Interviewer: The target is a glycosyltransferase from Citrobacter freundii, possibly just one domain of it.

Target sequence: MNQDIHVDVILAAHNGAKFIQQQIFSILEQSHTALNLIVTDDGSSDGTVDLIHNISKQDPRVSCHVCNNAAGVVKNFNNGIQFSTADYILFCDQDDVWEKDKIELMLNEIREQEIINGEKVPCLGFSNLRIVDENLNLINDDFYNYSKLDPNNNLALNYLTWRSSVYGCTVIMNSILLKMAGMVPEHIAMHDHWYAFQAARSGKIFYMARPLVNYRQHSANVVGAQQRSTFAR

Starting minibinder: GFENFTEGQLNAAIAIFKILKKLGEALIDILQAIDDADDGDDEGRARRKYEKFQNKNLRAISQFMIDEARKEQERQRRQ

Co-folded model of the target and the binder:
């Protein structure tokens, strides 16, 4: 069944030594085992590359590609994306922990959506998240509710022209979308917004209400989750 | 796409996205000016960083749409 379908997980790393091993093991221990973990590193100096290299010696599904001269999240993800050859791609941050069935559930759903909408249609799915602290203690188990964001807004092209609350760590997309949208343009600030916009423009987006990522909050996040009620006060 | 737009509809789309691009630019500048004046408000800075990312994407997506509309104008003019 879907267990034989190969997926690529693109993990962007930069000075991630503190959390990256736990993130990588949450991917390698997924119920869906037919995967490649493509780590793209933006010139880490804290032993991150050595950690990844040691893991790759133990598990051939892991590769590491150091990106000389990447300057920021988008260029780092683009460096990893160029090595992807699977029919399905997921994006991964260095500092989260994935639910054990995340890939299985998302792969099952995107394939069902392809049956409904067409197998040559660009397609992107995204899920809800849990918010956790640095030690993985639960802060909130429903990111969109906690943040006062409506995830269904991300299903509309007009909304995505203006804003996005699609988080890259919750994304699965098919290679049809990757081929149609291409690499993320340099002017785009976030890769997840680009691919969601292109999926809405040329294909289909779907939302899975189930929280599938334990999203870690700490001071080194590039873009963090924020409680919307805090800002309203 | 723009494939079924008339020349007048393409011109209107280009004008609209030029306005949205300028709005994105102006909002980025306003948010940066607030950050430049705002000492020690970490939550505010984080919120404004998120908003700056959104407006950078609005600017870039608006330019992408202008370029797509211009590509369709060129295609129609060759026919």
């Amino acid at each position: 069944m879907n267990q034989d379908i190969h997926v690529d997980v693109i993990l962007a790393a930069h000075n991630g030594a503190k959390f990256i091993q736990q993130q990588i093991f949450s991917i390698l221990e997924q119920s869906h085992t037919a995967l490649n973990l493509i780590v793209t590193d933006d010139g880490s100096s804290d032993g991150t590359v050595d950690l990844i290299h040691n893991i790759s010696k133990q598990d051939p599904r892991v590769s590491c590609h150091v990106c000389n001269n990447a300057a920021g999240v988008v260029k780092n993800f683009n460096n990893g994306i160029q090595f992807s050859t699977a029919d399905y791609i997921l994006f991964c941050d260095q500092d989260d922990v994935w639910e054990k069935d995340k890939i299985e559930l998302m792969l099952n759903e995107i394939r069902e959506q392809e049956i409904i909408n067409g197998e040559k249609v660009p397609c992107l799915g995204f899920s809800n998240l849990r918010i956790v602290d640095e030690n993985l203690n639960l802060i909130n188990d429903d990111f969109y509710n906690y943040s006062k964001l409506d995830p269904n807004n991300n299903l509309a092209l007009n909304y995505l022209t203006w804003r996005s609350s699609v988080y890259g760590c919750t994304v699965i997309m098919n290679s049809i979308l990757l081929k149609m949208a291409g690499m993320v343009p340099e002017h785009i600030a976030m890769h997840d917004h680009w691919y969601a916009f292109q999926a809405a423009r040329s294909g289909k987006i779907f939302y899975m209400a189930r929280p599938l990522v334990n999203y870690r909050q700490h001071s080194a996040n590039v873009v963090g989750a924020q409680q919307r009620s805090t800002f309203a006060r | 796409g723009f494939e079924n737009f008339t020349e007048g509809q393409l011109n209107a789309a280009i004008a609209i996205f030029k306005i949205l691009k300028k709005l994105g630019e102006a909002l980025i500048d306003i948010l940066q000016a607030i950050d430049d004046a705002d000492d020690g408000d970490d939550e505010g800075r984080a919120r404004r960083k998120y908003e700056k990312f959104q407006n950078k994407n609005l600017r870039a997506i608006s330019q992408f749409m202008i370029d797509e509309a211009r590509k369709e104008q060129e295609r129609q003019r060759r026919q």

Every structure and binding effect discussed here is computed, not measured.

What happens with p.Phe53Asn in the binder's second helix?

Designer: The mutant is predicted to bind better and becomes the current lead. Phe53 rests against Ala189 in a target loop, and Asn53 keeps that contact. A small polar side chain may suit this spot better than a bulky ring, though the contacts alone don't explain the gain.

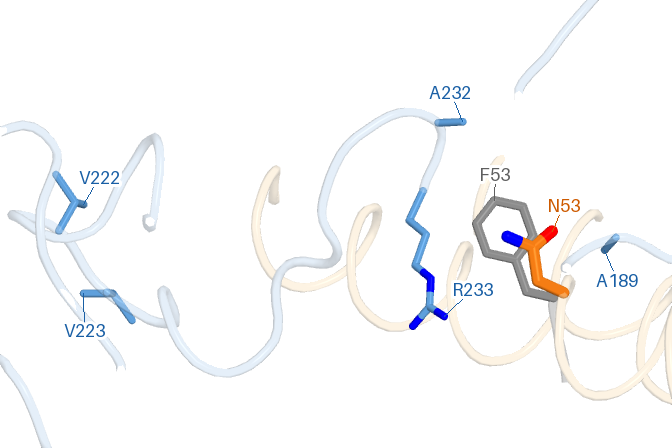
Binder swap p.Phe53Asn near target Ala189, Val222 and Val223, with the old side chain gray, the new one orange and target residues blue. Here and below, any dashes link polar atoms that lie close in one sampled model; only those that persist from model to model count as bonds in the text.

Interviewer: How about p.Gly1Pro, p.Asn53Asp, p.Gln54Phe and p.Met65Glu together?

Designer: That mutant is predicted to bind far worse, with no reliable placement on the target. In the current lead, Gln54 lies against target Arg163 and hydrogen-bonds to the backbone of Ser164, which a phenylalanine side chain cannot do. Binder Met65 meets target Phe197 and Arg201, Asn53 meets Ala189, and Gly1 has no steady partner. Several contacts are at risk, so no single swap can be blamed.

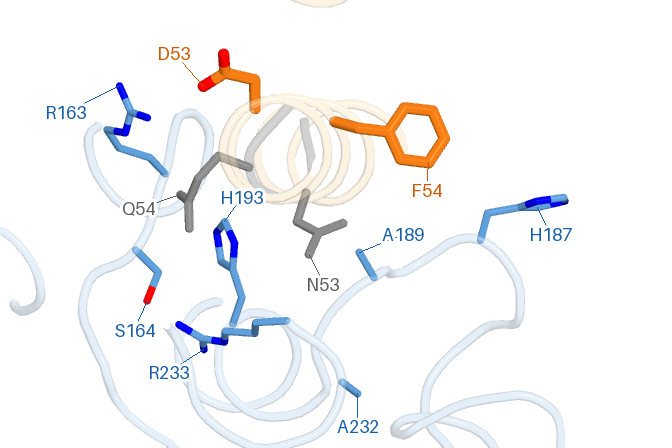
Swaps p.Gln54Phe and p.Asn53Asp, overlaid on the earlier pose, near target Arg163, Ser164 and Ala189.

Interviewer: What about p.Asn57Asp with p.Met65Glu?

Designer: Predicted binding is far worse, and the model cannot settle on a pose. Binder Asn57 sits against target Ile188, Ala189 and His193, hydrogen-bonding to His193 and the Ala189 backbone. Aspartate keeps its shape but adds a charge, while glutamate at 65 puts another charge where methionine covers the target's Phe197 ring. Either could be responsible.

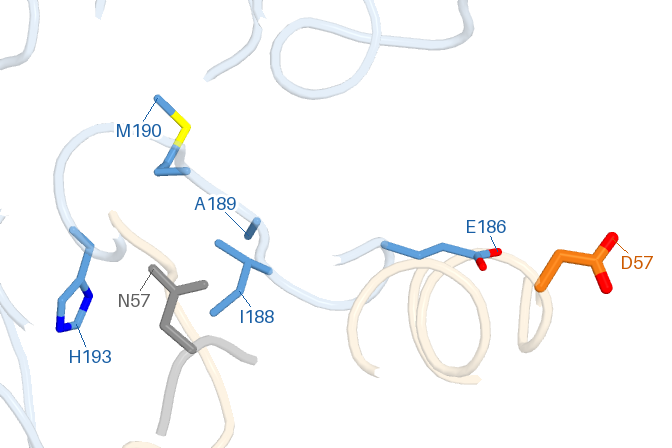
Swap p.Asn57Asp, overlaid on the earlier pose, near target Ile188, Ala189, Met190 and His193.

Interviewer: And p.Leu58Asp, also in the second helix?

Designer: This swap alone is predicted to make binding far worse, leaving no trustworthy pose. Leu58 leans on Trp162 in a target helix. A short, charged side chain probably cannot cover that broad ring, and burying it would mean giving up favorable contact with water.

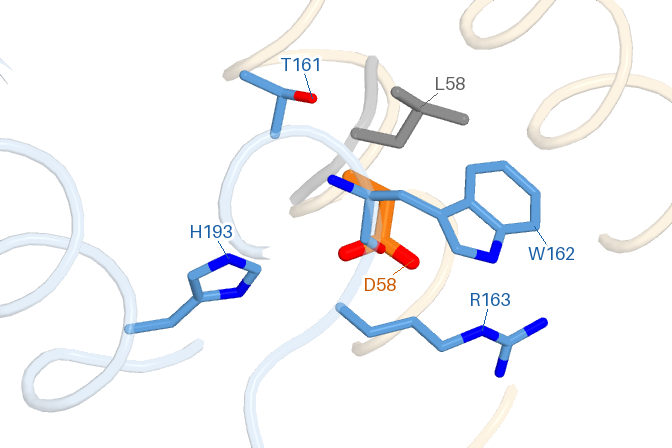
Swap p.Leu58Asp near target Thr161, Trp162 and Arg163.

Interviewer: What comes of combining p.Glu43Ala, p.Gln54His, p.Asn57Ile and p.Ile61Phe?

Designer: The combination is expected to bind far worse, and its position is uncertain. Binder Glu43 has no steady contact here, but the others do. Isoleucine cannot make Asn57's side-chain hydrogen bonds, and histidine may not reproduce Gln54's bond to target Ser164. Ile61 fits among target Thr161, His193 and Phe197, where a ring could be too large. These remain possibilities, since the swaps come together.

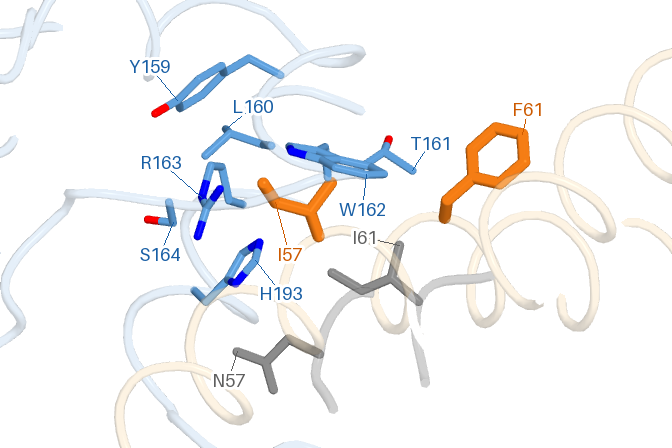
Swaps p.Ile61Phe and p.Asn57Ile, overlaid on the earlier pose, near target Thr161, Trp162 and His193.

Interviewer: How does p.Phe64Trp fare?

Designer: It is predicted to bind worse. Binder Phe64 nestles against Trp194, Phe197, Gln198 and Arg201 along a target helix, and tryptophan reaches the same residues. The larger ring finds no new partner, so I infer that phenylalanine already fits the space more comfortably.

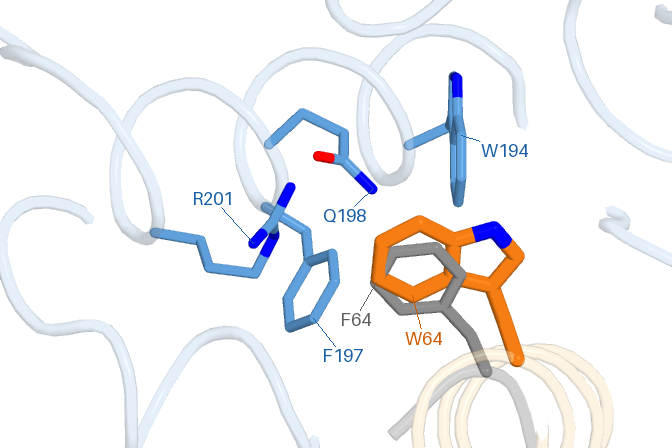
Swap p.Phe64Trp among target Trp194, Phe197, Gln198 and Arg201.

Interviewer: What about p.Gly1Met with p.Tyr50Asp?

Designer: Predicted binding is better, and this mutant takes over as the current lead. Met1, in the binder's opening loop, reaches target Leu157, a hydrophobic contact glycine lacks. In the second helix, Asp50 gives up tyrosine's hydrogen bond to the target's Ser164 backbone and only grazes Met190. Meanwhile binder Asn53 and Gln54 gain contact with Met190, and Asn57 hydrogen-bonds to its backbone. That closer fit may help, but the credit belongs to the pair.

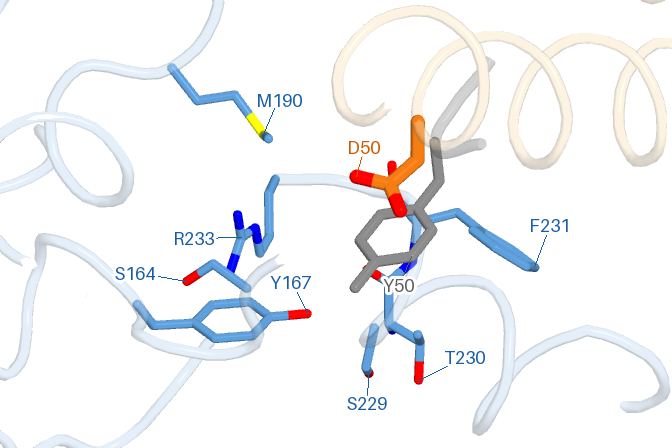
Swap p.Tyr50Asp near target Ser164, Tyr167 and Met190.

Interviewer: What do p.Phe2Tyr, p.Asp50Tyr, p.Asn57Asp and p.Leu58Phe do together?

Designer: They are predicted to bind better, so the current lead now carries all four. Asp57 keeps asparagine's hydrogen bonds to target His193 and the backbone of Ala189 and Met190, and also rests against Ala189. A carboxylate is well suited to accepting such bonds. Phe58 keeps leucine's contact with target Trp162, now aromatic against aromatic, although binder Leu23 loses its own contact there.

The restored Tyr50 just brushes target Ser164 and Gln226, and position 2 has no steady partner before or after. No swap is isolated, but Asp57 is evidently acceptable in this setting, which turns suspicion toward p.Met65Glu in their earlier pairing.

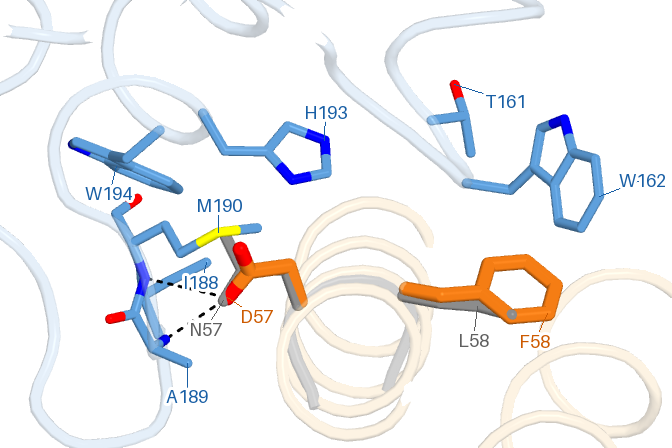
Swaps p.Asn57Asp and p.Leu58Phe near target Trp162, Ala189, Met190 and His193.

Interviewer: And p.Ala46Phe, p.Phe58Lys, p.Ala60Asn and p.Met65Leu?

Designer: The prediction is far worse binding, without a dependable pose. Binder Ala46 sits against target Gln227, and Ala60 against His187 and Ile188, so larger side chains may crowd those loops. Lys58 brings a charge to target Trp162, and Leu65 changes the shape presented to Phe197. Their separate effects are unknown.

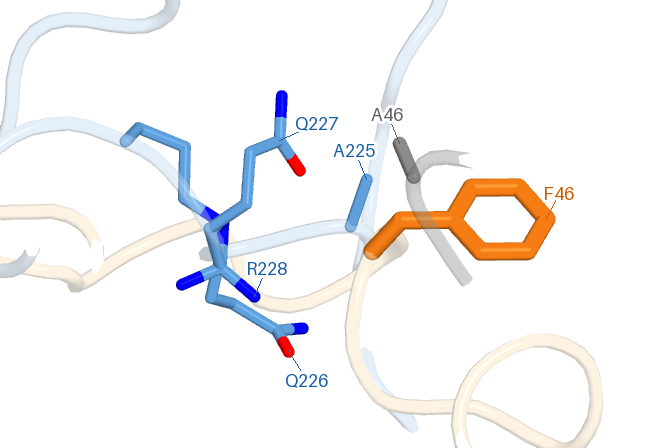
Swap p.Ala46Phe, overlaid on the earlier pose, near target Ala225, Gln226 and Gln227.

Interviewer: How about p.Phe17Val in the first helix with p.Glu43Leu in the second?

Designer: This pair is predicted to bind far worse. Phe17 lightly touches target Thr161 and Glu43 lightly touches Asn221, while neither replacement has a steady partner. Binder Leu27 and Ile28 gain contact with target Trp162, and Lys56 with His187, so the fit changes elsewhere. The faint contacts lost hardly explain so large a drop.

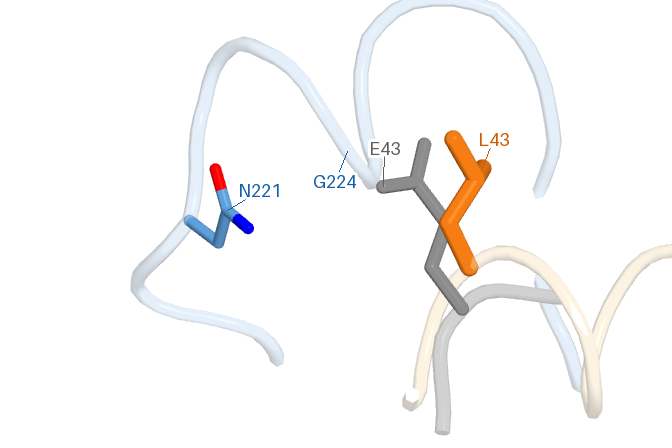
Swap p.Glu43Leu near target Asn221 and Gly224.

Interviewer: What does p.Asp57Pro do?

Designer: It leaves the mutant predicted to bind far worse, with no convincing placement. Proline cannot reproduce Asp57's hydrogen bonds to target His193 and the backbone of Ala189 and Met190. It also lacks the backbone hydrogen a helix needs, so it may distort the helix that carries most of the interface.

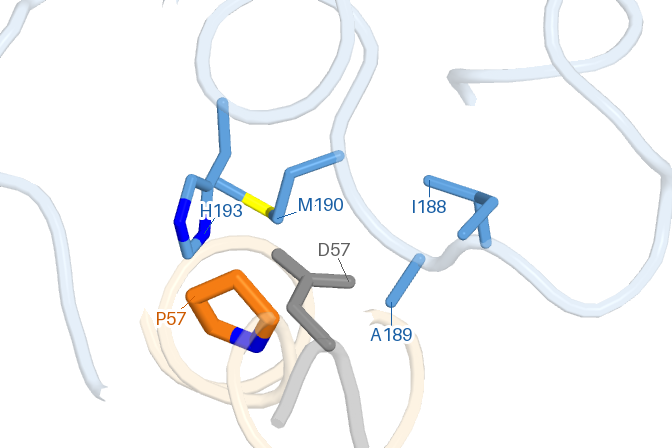
Swap p.Asp57Pro near target Ile188, Ala189, Met190 and His193.

Interviewer: What about p.Gln54Asn with p.Met65Glu?

Designer: Binding is expected to be far worse, and the pose is unresolved. Binder Gln54 contacts target Arg163 and Met190 and bonds to the Ser164 backbone, which the shorter asparagine may not reach. Glu65 again replaces a nonpolar contact with target Phe197. Each mutant carrying p.Met65Glu so far fares badly, though that swap always has company.

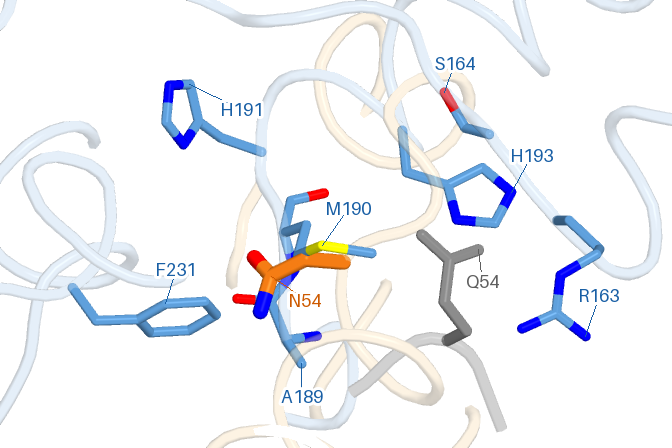
Swap p.Gln54Asn, overlaid on the earlier pose, near target Arg163, Ser164 and Met190.

Interviewer: And p.Tyr50Leu, p.Asn53Val, p.Phe58Gln and p.Phe64Asp?

Designer: Far worse binding is predicted, with no credible pose. The binder loses the ring facing target Trp162 and the one facing Trp194 and Phe197. Polar replacements on those aromatic surfaces are plausible causes. However, Val53 also changes the residue beside target Ala189 and Met190, and Leu50 replaces a light contact, so the blame cannot be divided.

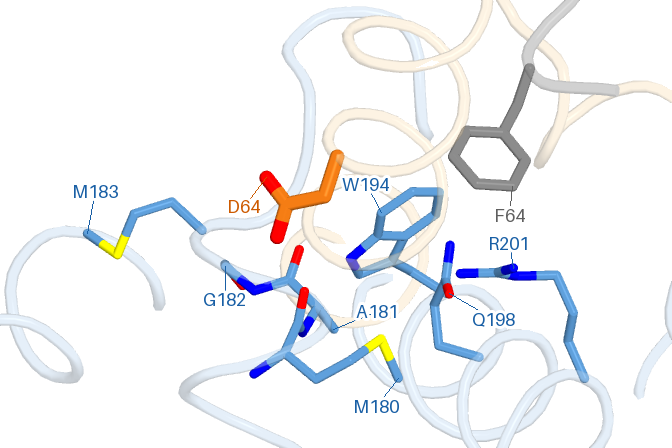
Swap p.Phe64Asp, overlaid on the earlier pose, near target Trp194, Gln198 and Arg201.

Interviewer: How does p.Tyr50His compare?

Designer: It is predicted to bind about the same, so the current lead stays. Tyrosine's glancing contacts with target Ser164 and Gln226 give way to an equally light one with Met190, and binder Leu27 picks up target Trp162. Position 50 seems peripheral, which fits its accepting aspartate earlier.

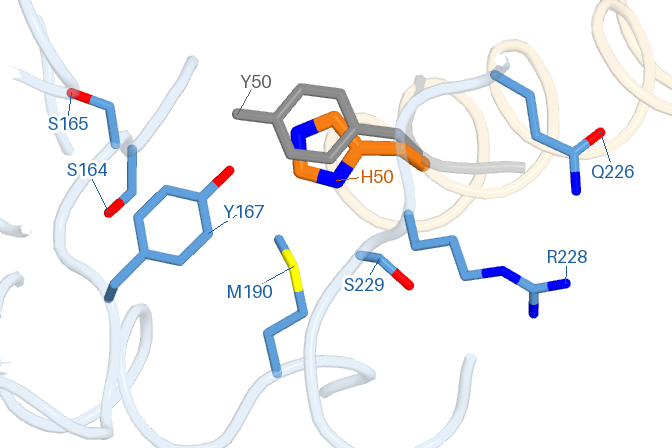
Swap p.Tyr50His near target Ser164, Met190 and Gln226.

Interviewer: What about p.Glu43Phe?

Designer: That mutant is predicted to bind far worse. The slight contact with target Asn221 disappears, Phe43 finds no steady partner, and the pose shifts. Binder Leu27 and Ile28 again meet target Trp162, and Lys56 meets His187. The resemblance to the p.Glu43Leu mutant suggests that glutamate helps maintain the preferred arrangement, though the contacts don't show how.

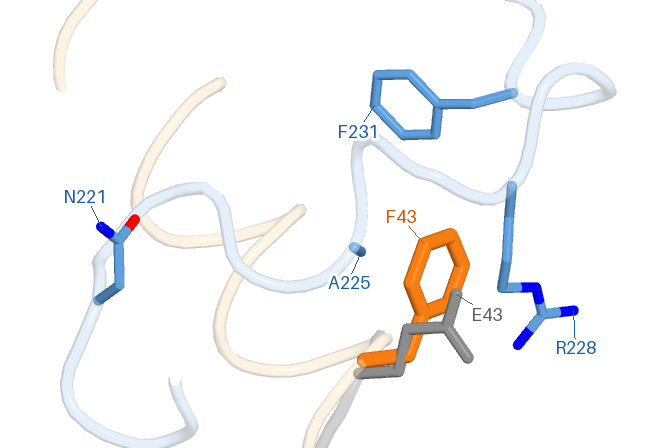
Swap p.Glu43Phe near target Asn221, Ala225 and Arg228.

Interviewer: Which design comes out best overall?

Designer: The one carrying p.Gly1Met, p.Phe2Tyr, p.Phe53Asn, p.Asn57Asp and p.Leu58Phe, with position 50 back to tyrosine. It is predicted to bind far better than the start, and its interface is modelled with confidence.

Final sequence: MYENFTEGQLNAAIAIFKILKKLGEALIDILQAIDDADDGDDEGRARRKYEKNQNKDFRAISQFMIDEARKEQERQRRQ

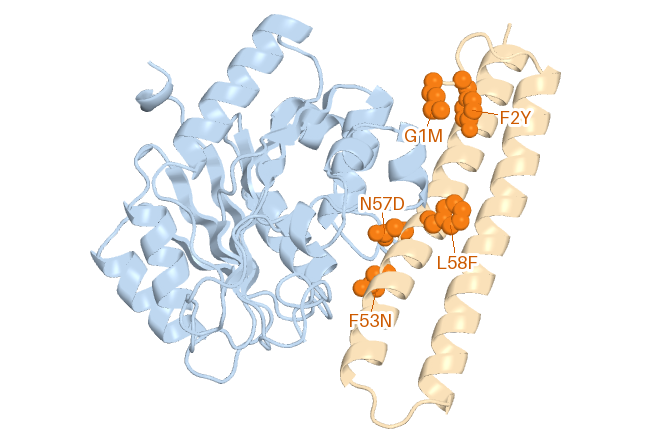
The whole final complex, with the target pale blue, the binder pale orange and side chains that differ from the start as orange spheres.

Interviewer: So what does this target want from a binder?

Designer: The predictions favor a helix with a nonpolar patch beside a polar one. On the nonpolar side, binder position 58 takes phenylalanine or leucine against target Trp162, Ile61 fits among Thr161, His193 and Phe197, Phe64 lies against Trp194 and Phe197, and Met65 also covers Phe197. From the opening loop, Met1 reaches target Leu157 and Arg201.

On the polar side, they favor aspartate or asparagine at binder position 57, bonding to target His193 and the Ala189 and Met190 backbone. Asn53 sits beside that loop, Gln54 bonds to the Ser164 backbone, and Glu51 forms a salt bridge with Arg163. Binder alanines at 46 and 60 fit close to target loops, and position 50 allows some variety.

The clearest things to avoid in the binder are aspartate at 58, proline at 57, tryptophan at 64 and phenylalanine in place of Glu43. Glutamate at 65 and replacements for Gln54 also look unfavorable, but that evidence comes only from combined swaps.